The target is a YdhG-like domain-containing protein from Gammaproteobacteria, and the sequence here may be just one domain of it. The site combines several strands with their neighbouring loops, offering both hydrophobic and charged side chains. Against it sits a 65-residue, three-helix minibinder.

Target sequence: MVQLKTQENDASVLEFLNTVANKTRQKDSLVVTELMAKASLERAKMWGGSIIGFGKHHYKYADGRDANICKIGFSPRANSLVFYLGNFEHRQALLNRLGKHRVSGSNGVGCLYINKLDDIDLPVLEEIFNNAFHHSKH

Starting binder: MKVDPEKVTKKQLIELVKKAWKKADEEQDLLGFMLADYAKDELKDPALSKKELGEIYLQLLFVVN

Co-folded model of the target and the binder:
């Protein structure tokens, strides 16, 4: 039986963030944590070893497999912050206003990557978090 | 379509993982995107074991199956 490594757990978010060696990324991660908590009204939780997530969403596949995932989340990486936001209302218009970023996946609906918060408009990012949590598209 | 990760070389398994994450990105859902990103990041470590690669591959197959 395959167990996803990206499971919600009780590890400390703050202890994890203290391990982030890059001080700018550590500081930016604390800001993102606060903004995602504000947008979601959810407590930050660890998902796997490196994902900080808010809320919970249950996937059920046609063959009976299922999984849980955070509704929104992020992970500090060596050179960037990666955001797991899915698709949501006004996504492209908001991204066009955000500042320097990259996206993965076909048609620009994958993960969002930001090198540092100084590269982007923080109020726009906050609106992105709010729409991703409250106005998602599936 | 599915390959047993124990029956291929580590080099072949790396290519299978890359193929699987591209397909996970095509699924257009948050879990697929997350697992594809996880795989891409893990493969940056050249010391990753064949066992760990196999676990990553099977995890990606969870969403692309």
């Amino acid at each position: 039986m395959v167990q996803l490594k990206t499971q919600e757990n009780d590890a400390s978010v703050l202890e994890f963030l203290n391990t982030v060696a890059n001080k700018t990324r550590q500081k930016d991660s604390l800001v993102v944590t606060e903004l995602m908590a504000k947008a979601s009204l959810e407590r930050a939780k660890m998902w796997g070893g490196s994902i900080i997530g808010f809320g919970k969403h249950h996937y059920k596949y046609a063959d009976g497999r299922d999984a849980n995932i955070c509704k929104i989340g992020f992970s500090p990486r060596a050179n960037s912050l990666v955001f797991y936001l899915g698709n949501f209302e006004h996504r492209q218009a908001l991204l066009n206003r955000l500042g320097k970023h990259r996206v993965s996946g076909s048609n620009g609906v994958g993960c969002l990557y930001i090198n540092k918060l100084d590269d982007i408009d923080l109020p726009v990012l906050e609106e992105i978090f709010n729409n991703a949590f409250h106005h998602s598209k599936h | 379509m599915k390959v047993d990760p124990e029956k291929v070389t580590k080099k072949q398994l790396i290519e299978l993982v890359k193929k699987a994450w591209k397909k996970a990105d095509e699924e257009q859902d948050l879990l697929g995107f997350m697992l594809a990103d996880y795989a891409k990041d893990e493969l940056k470590d050249p010391a990753l074991s064949k066992k760990e690669l196999g676990e990553i591959y099977l995890q990606l197959l969870f969403v692309v199956n």

Every structure and binding outcome here is a computational prediction, and none comes from an assay.

At the start, the binder's second helix lies across the target's Ile51, Tyr59, Ile69 and Tyr84 and reaches Arg77. The third helix meets the target's Leu4, Lys5 and Tyr61, and the first touches its Gly105. Each trial swaps one or two binder residues in the baseline, the best design so far.

## Trial 1: Position 31

We begin with p.Leu31Ile in the second helix. Leu31 packs against the target's Leu4, Tyr59 and Ile69, and its backbone hydrogen-bonds to Tyr59.

The swap is predicted to diminish binding, so the baseline stays. No reliable pose emerges. Isoleucine is equally greasy but branches nearer the backbone, which may suit this helix and its packing less well.

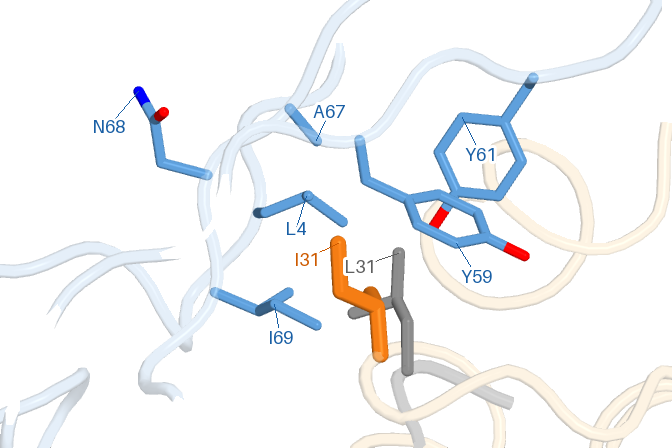
The p.Leu31Ile swap near the target's Leu4, Tyr59 and Ile69, with the old side chain gray, the new one orange and target residues blue. Each close-up shows one of several predicted models, with close polar atoms joined by dashes; the text follows the consensus of the predictions, so the two can differ.

## Trial 2: Positions 25 and 65

Next come p.Asp25Leu and p.Asn65Phe. Asp25, in the first helix, rests on the target's Gly105, while the terminal Asn65 grazes the target's Arg65.

Together they are expected to reduce affinity, and we drop both. The complex cannot be placed with confidence, so we cannot say which hydrophobic replacement is responsible.

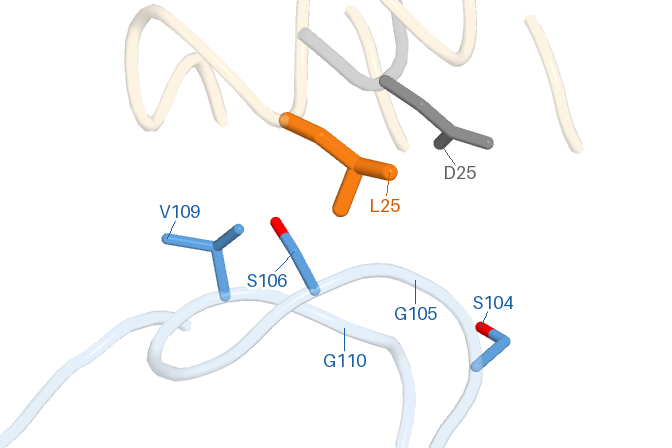
The p.Asp25Leu swap beside the target's Ser104, Gly105 and Ser106.

## Trial 3: Positions 40 and 41

This trial pairs p.Lys40Tyr with p.Asp41Glu in the second helix. Lys40 only brushes the target's Ser104, and Asp41 packs and forms a salt bridge with the target's Arg77.

The pair is predicted to be beneficial and enters the baseline. Tyr40 makes no consistent contact, and Glu41 packs on Arg77 without the bridge. Elsewhere, the binder's Asp25 gains hydrogen bonds to the target's Ser106, while its Leu30 loses some packing and its Lys23 nears the like-charged Arg65. A small repositioning may be involved, but neither swap can take the credit alone.

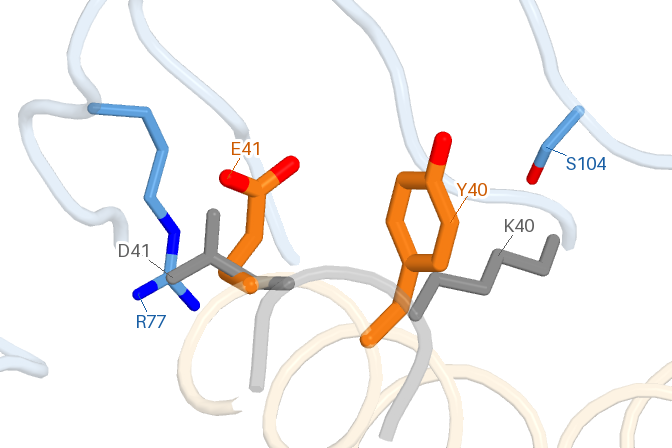
The p.Lys40Tyr and p.Asp41Glu swaps with the target's Ser104 and Arg77.

## Trial 4: Position 62

Now consider p.Phe62Ala in the third helix. Phe62 packs against the target's Leu4, Tyr61, Arg65, Asp66 and Ala67, with a backbone hydrogen bond to Arg65.

This is predicted to be deleterious, and we keep phenylalanine. The alanine design has no dependable pose, probably because a methyl group cannot cover the surface that the ring does.

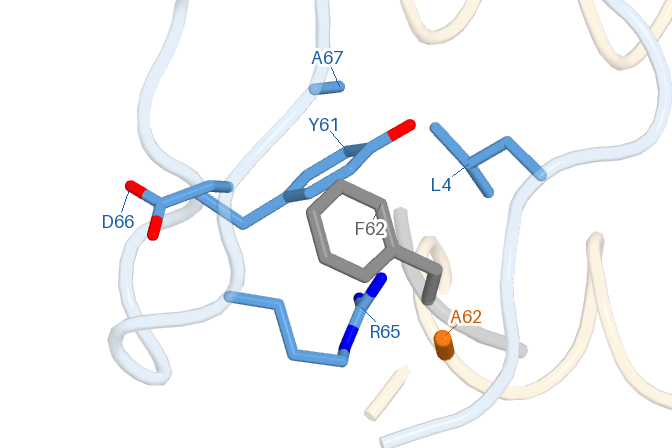
The p.Phe62Ala swap among the target's Leu4, Tyr61, Arg65, Asp66 and Ala67.

## Trial 5: Position 38

Back in the second helix, we try p.Tyr38Glu. The tyrosine lies against the target's Lys5 and Thr6.

The swap is predicted to boost binding greatly and joins the baseline. Glu38 forms a salt bridge with Lys5, hydrogen-bonds to Thr6 and packs on Thr6 and Ile51. The binder's Glu55 gives up its own bridge to Lys5, while its Glu41 gains one to the target's Arg77. A carboxylate likely wins here by satisfying both a positive charge and a hydrogen-bond donor.

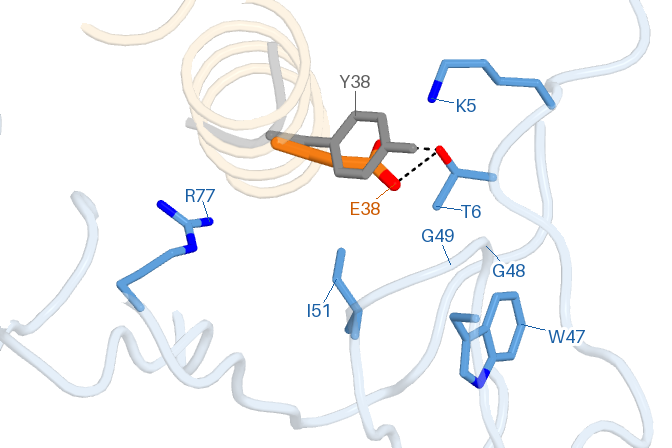
The p.Tyr38Glu swap near the target's Lys5, Thr6 and Ile51.

## Trial 6: Positions 29 and 62

Here p.Asp29Asn accompanies p.Phe62Ile. Asp29, in the loop before the second helix, packs and hydrogen-bonds with the target's Tyr59 and Tyr61. Phe62 holds its earlier contacts and now also reaches the target's Val2.

We expect the combination to reduce affinity, so neither is kept. Asn29 has no lasting contact, and Ile62 retains only Leu4 and Tyr61. Losing the charged acceptor, the broad ring, or both could explain it.

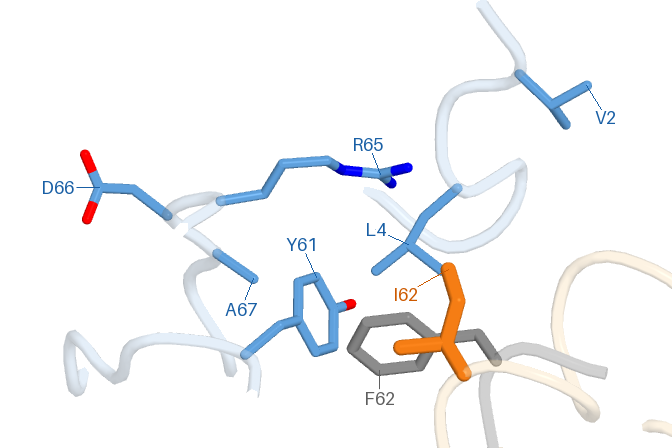
The p.Phe62Ile swap near the target's Val2, Leu4, Tyr61 and Arg65.

## Trial 7: Position 10

The next swap is p.Lys10Arg in the first helix, where the lysine has no regular contact with the target.

It is predicted to be neutral, leaving the baseline unchanged. Arginine makes no regular contact either, as we might expect for a charge-preserving change away from the interface.

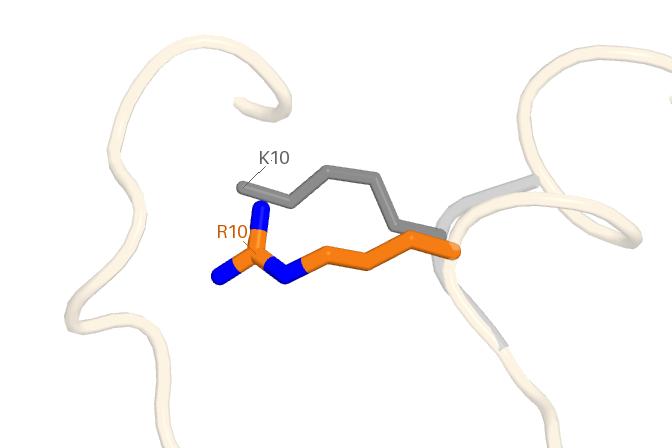
The p.Lys10Arg swap, with no target residue close enough to draw.

## Trial 8: Position 38

With p.Glu38Leu, we replace the glutamate that bridges to the target's Lys5, hydrogen-bonds to Thr6 and packs on Thr6 and Ile51.

Leucine is predicted to diminish binding sharply, so glutamate stays. Only the packing on Thr6 survives, and the binder's Asp37 also loses packing on the target's Tyr84. Hydrophobic bulk apparently cannot stand in for the polar bonds.

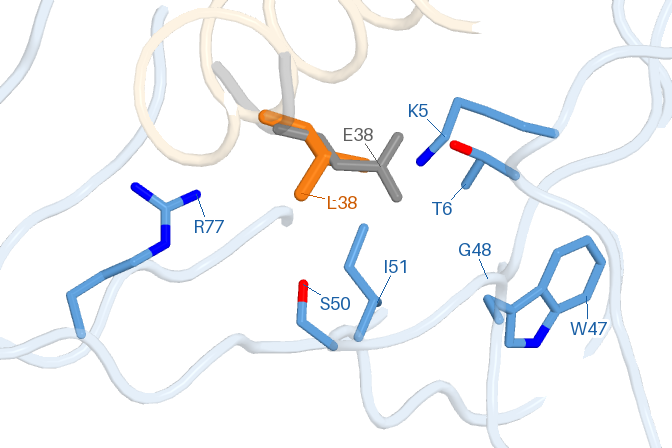
The p.Glu38Leu swap near the target's Lys5, Thr6 and Ile51.

## Trial 9: Position 41

We turn to p.Glu41Gln. In the baseline, Glu41 both packs on the target's Arg77 and forms a salt bridge with it.

The amide is predicted to be deleterious and is set aside. Gln41 keeps the packing but loses the bridge. Since the side chains are nearly the same shape, charge is the likely difference.

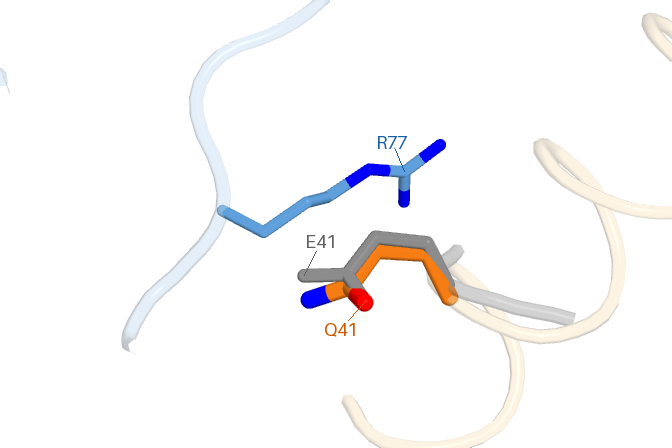
The p.Glu41Gln swap beside the target's Arg77.

## Trial 10: Position 38

Then comes p.Glu38Gly, which removes the side chain engaging the target's Lys5, Thr6 and Ile51.

This is expected to reduce affinity substantially, and the baseline stands. Gly38 merely skims the target's Ser50 and Ile51. Like leucine, it lacks the carboxylate, and it may also loosen the helix.

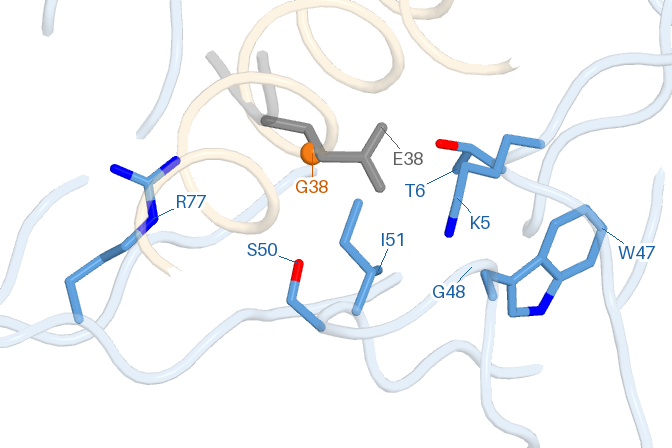
The p.Glu38Gly swap near the target's Lys5, Thr6, Ser50 and Ile51.

## Trial 11: Position 55

In the third helix, p.Glu55Arg reverses a charge. By now, Glu55 has only a glancing contact with the target's Lys5.

The reversal is predicted to diminish binding, and we discard it. Arg55 packs on Lys5, bringing two positive charges together. Other contacts shift in both directions, but repulsion is the simplest reading.

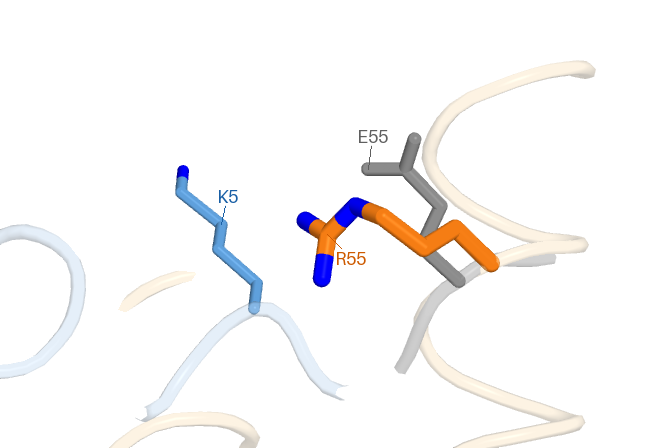
The p.Glu55Arg swap beside the target's Lys5.

## Trial 12: Positions 26 and 42

This trial combines p.Glu26Leu and p.Glu42Ser. Glu26, in the first helix, grazes the target's Asn107. Glu42, in the second, forms a salt bridge with the target's Lys5.

Jointly they are predicted to be deleterious, so both are dropped. Leu26 still grazes Asn107, whereas Ser42 has no steady partner, and the binder's Glu55 resumes bridging to Lys5. The lost Glu42 bridge is a plausible cause, though the pairing leaves that open.

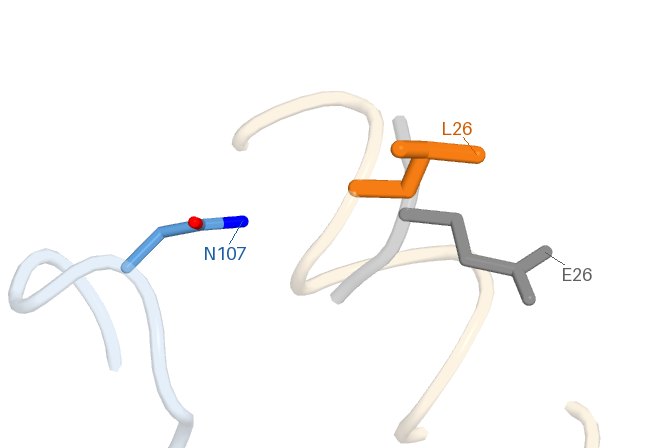
The p.Glu26Leu swap near the target's Asn107.

## Trial 13: Position 26

Now p.Glu26Gln alone alters that light contact with the target's Asn107.

It is expected to leave affinity about the same, and we retain the baseline. Gln26 makes no consistent contact, suggesting that this position's charge matters little.

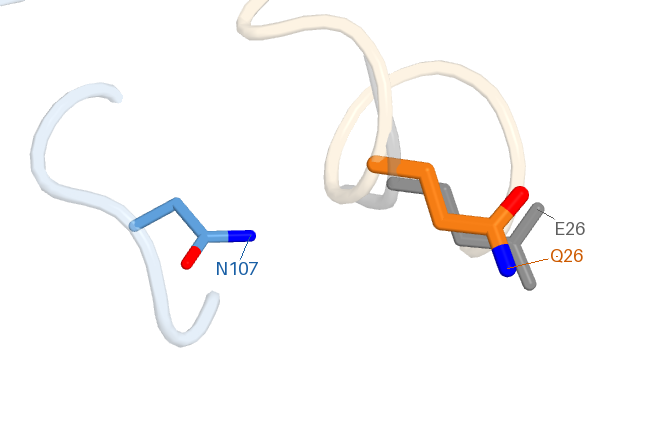
The p.Glu26Gln swap near the target's Asn107.

## Trial 14: Position 62

We next try p.Phe62His. The phenyl ring spans the target's Val2, Leu4, Tyr61 and the stretch from Arg65 to Ala67.

Histidine is predicted to be strongly deleterious, so phenylalanine remains. His62 packs only on Arg65, and the binder's Asp29 loses its hydrogen bond to the target's Tyr61. Taken with alanine and isoleucine, this suggests that the patch needs a side chain both broad and hydrophobic.

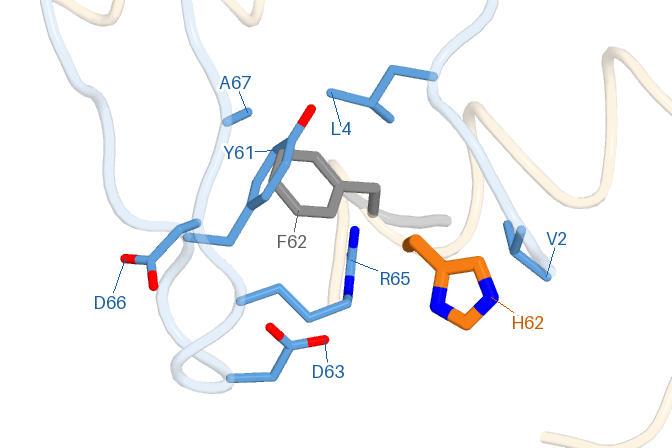
The p.Phe62His swap among the target's Val2, Leu4, Tyr61, Arg65 and Ala67.

## Trial 15: Position 23

The swap p.Lys23Pro falls within the first helix, where the lysine sits near the target's like-charged Arg65.

It is predicted to diminish binding severely and is not kept. No trustworthy pose is found. Proline lacks the backbone hydrogen that a helix needs, and the resulting distortion probably outweighs any relief from repulsion.

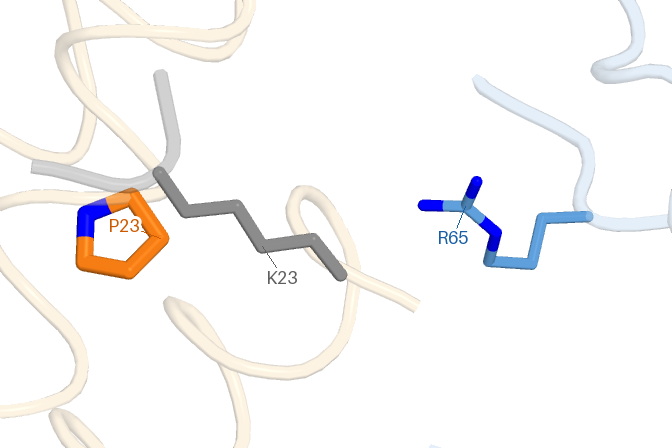
The p.Lys23Pro swap near the target's Arg65.

## Trial 16: Positions 25 and 59

Here we pair p.Asp25Glu with p.Gln59Asn. Asp25 packs on the target's Gly105 and Ser106 and hydrogen-bonds to Ser106 and Asn107. Gln59, in the third helix, packs on the target's Leu4 and Lys5 and hydrogen-bonds to Lys5 and Thr6.

These swaps are expected to reduce affinity, and the baseline holds. The longer Glu25 loses the bonds to Asn107, while the shorter Asn59 loses Leu4 and the Thr6 backbone. Length may matter at either position, or both.

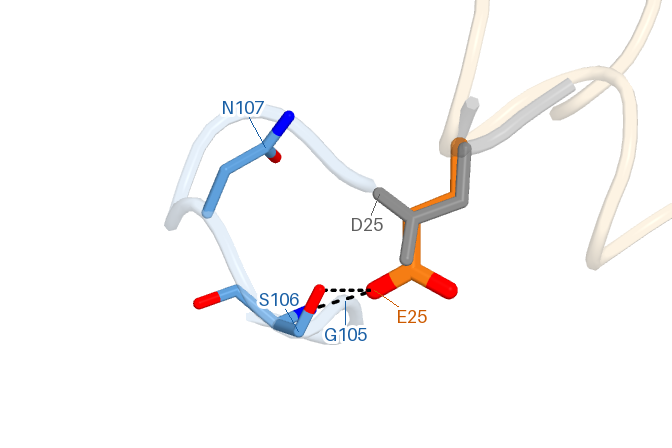
The p.Asp25Glu swap beside the target's Gly105, Ser106 and Asn107.

## Trial 17: Position 21

In the first helix, p.Trp21Phe trims a ring that packs on the target's Ser104 and Cys111.

The smaller ring is predicted to boost binding and enters the baseline. Phe21 itself has no steady target contact, but the binder's Phe33 now packs on Ser104, while its Asp25 loses packing on the target's Ser106. Perhaps Phe33 gains room to settle, although the contacts do not fully explain the result.

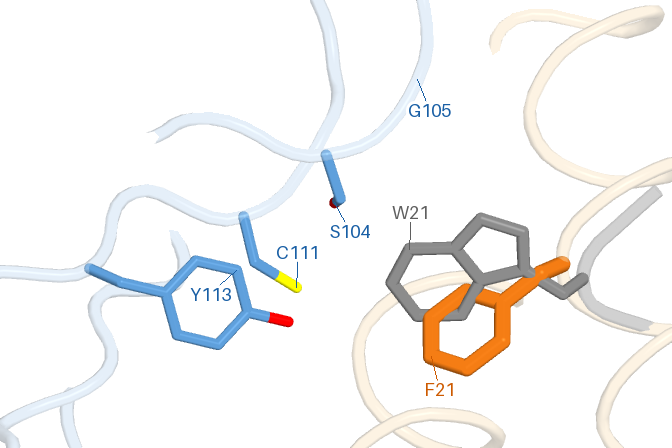
The p.Trp21Phe swap near the target's Ser104, Gly105, Cys111 and Tyr113.

## What this target wants

The best design carries p.Trp21Phe, p.Tyr38Glu, p.Lys40Tyr and p.Asp41Glu. It is expected to enhance affinity greatly over the start, and its interface is modelled with confidence.

Final binder: MKVDPEKVTKKQLIELVKKAFKKADEEQDLLGFMLADEAYEELKDPALSKKELGEIYLQLLFVVN

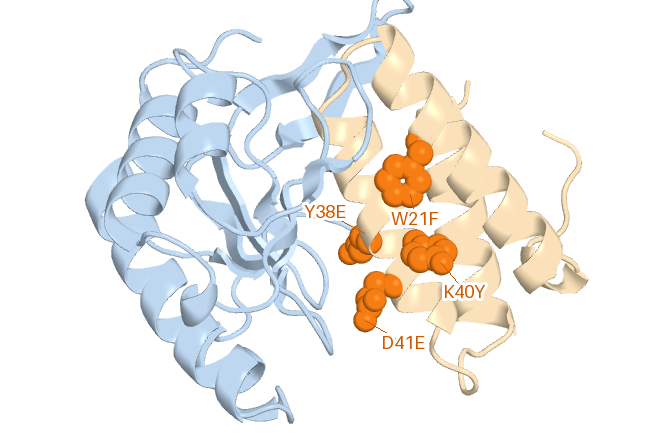
The final complex, with the target pale blue, the binder pale orange and the side chains that differ from the start as orange spheres.

The predictions favor a hydrophobic centre bordered by acids. The binder's Leu30, Leu31 and Met34 cover the target's strands around Ile69, and its Phe33 lies near Val109. Position 31 prefers leucine to isoleucine, and position 62 wants a broad hydrophobic ring against the target's Leu4 and Tyr61.

The clearest polar preference is glutamate at binder position 38, facing the target's Lys5 and Thr6, with Glu42 also bridging to Lys5. The binder's Asp37 and Glu41 meet the target's Arg77. Its Asp25, Asp29 and Gln59 supply hydrogen bonds and seem worth keeping, though they were only swapped in pairs. At position 21, phenylalanine is favored over tryptophan.

The predictions argue against removing the charge at 38 or 41, placing a positive charge beside the target's Lys5, putting a small or polar residue at 62, and introducing proline into the first helix.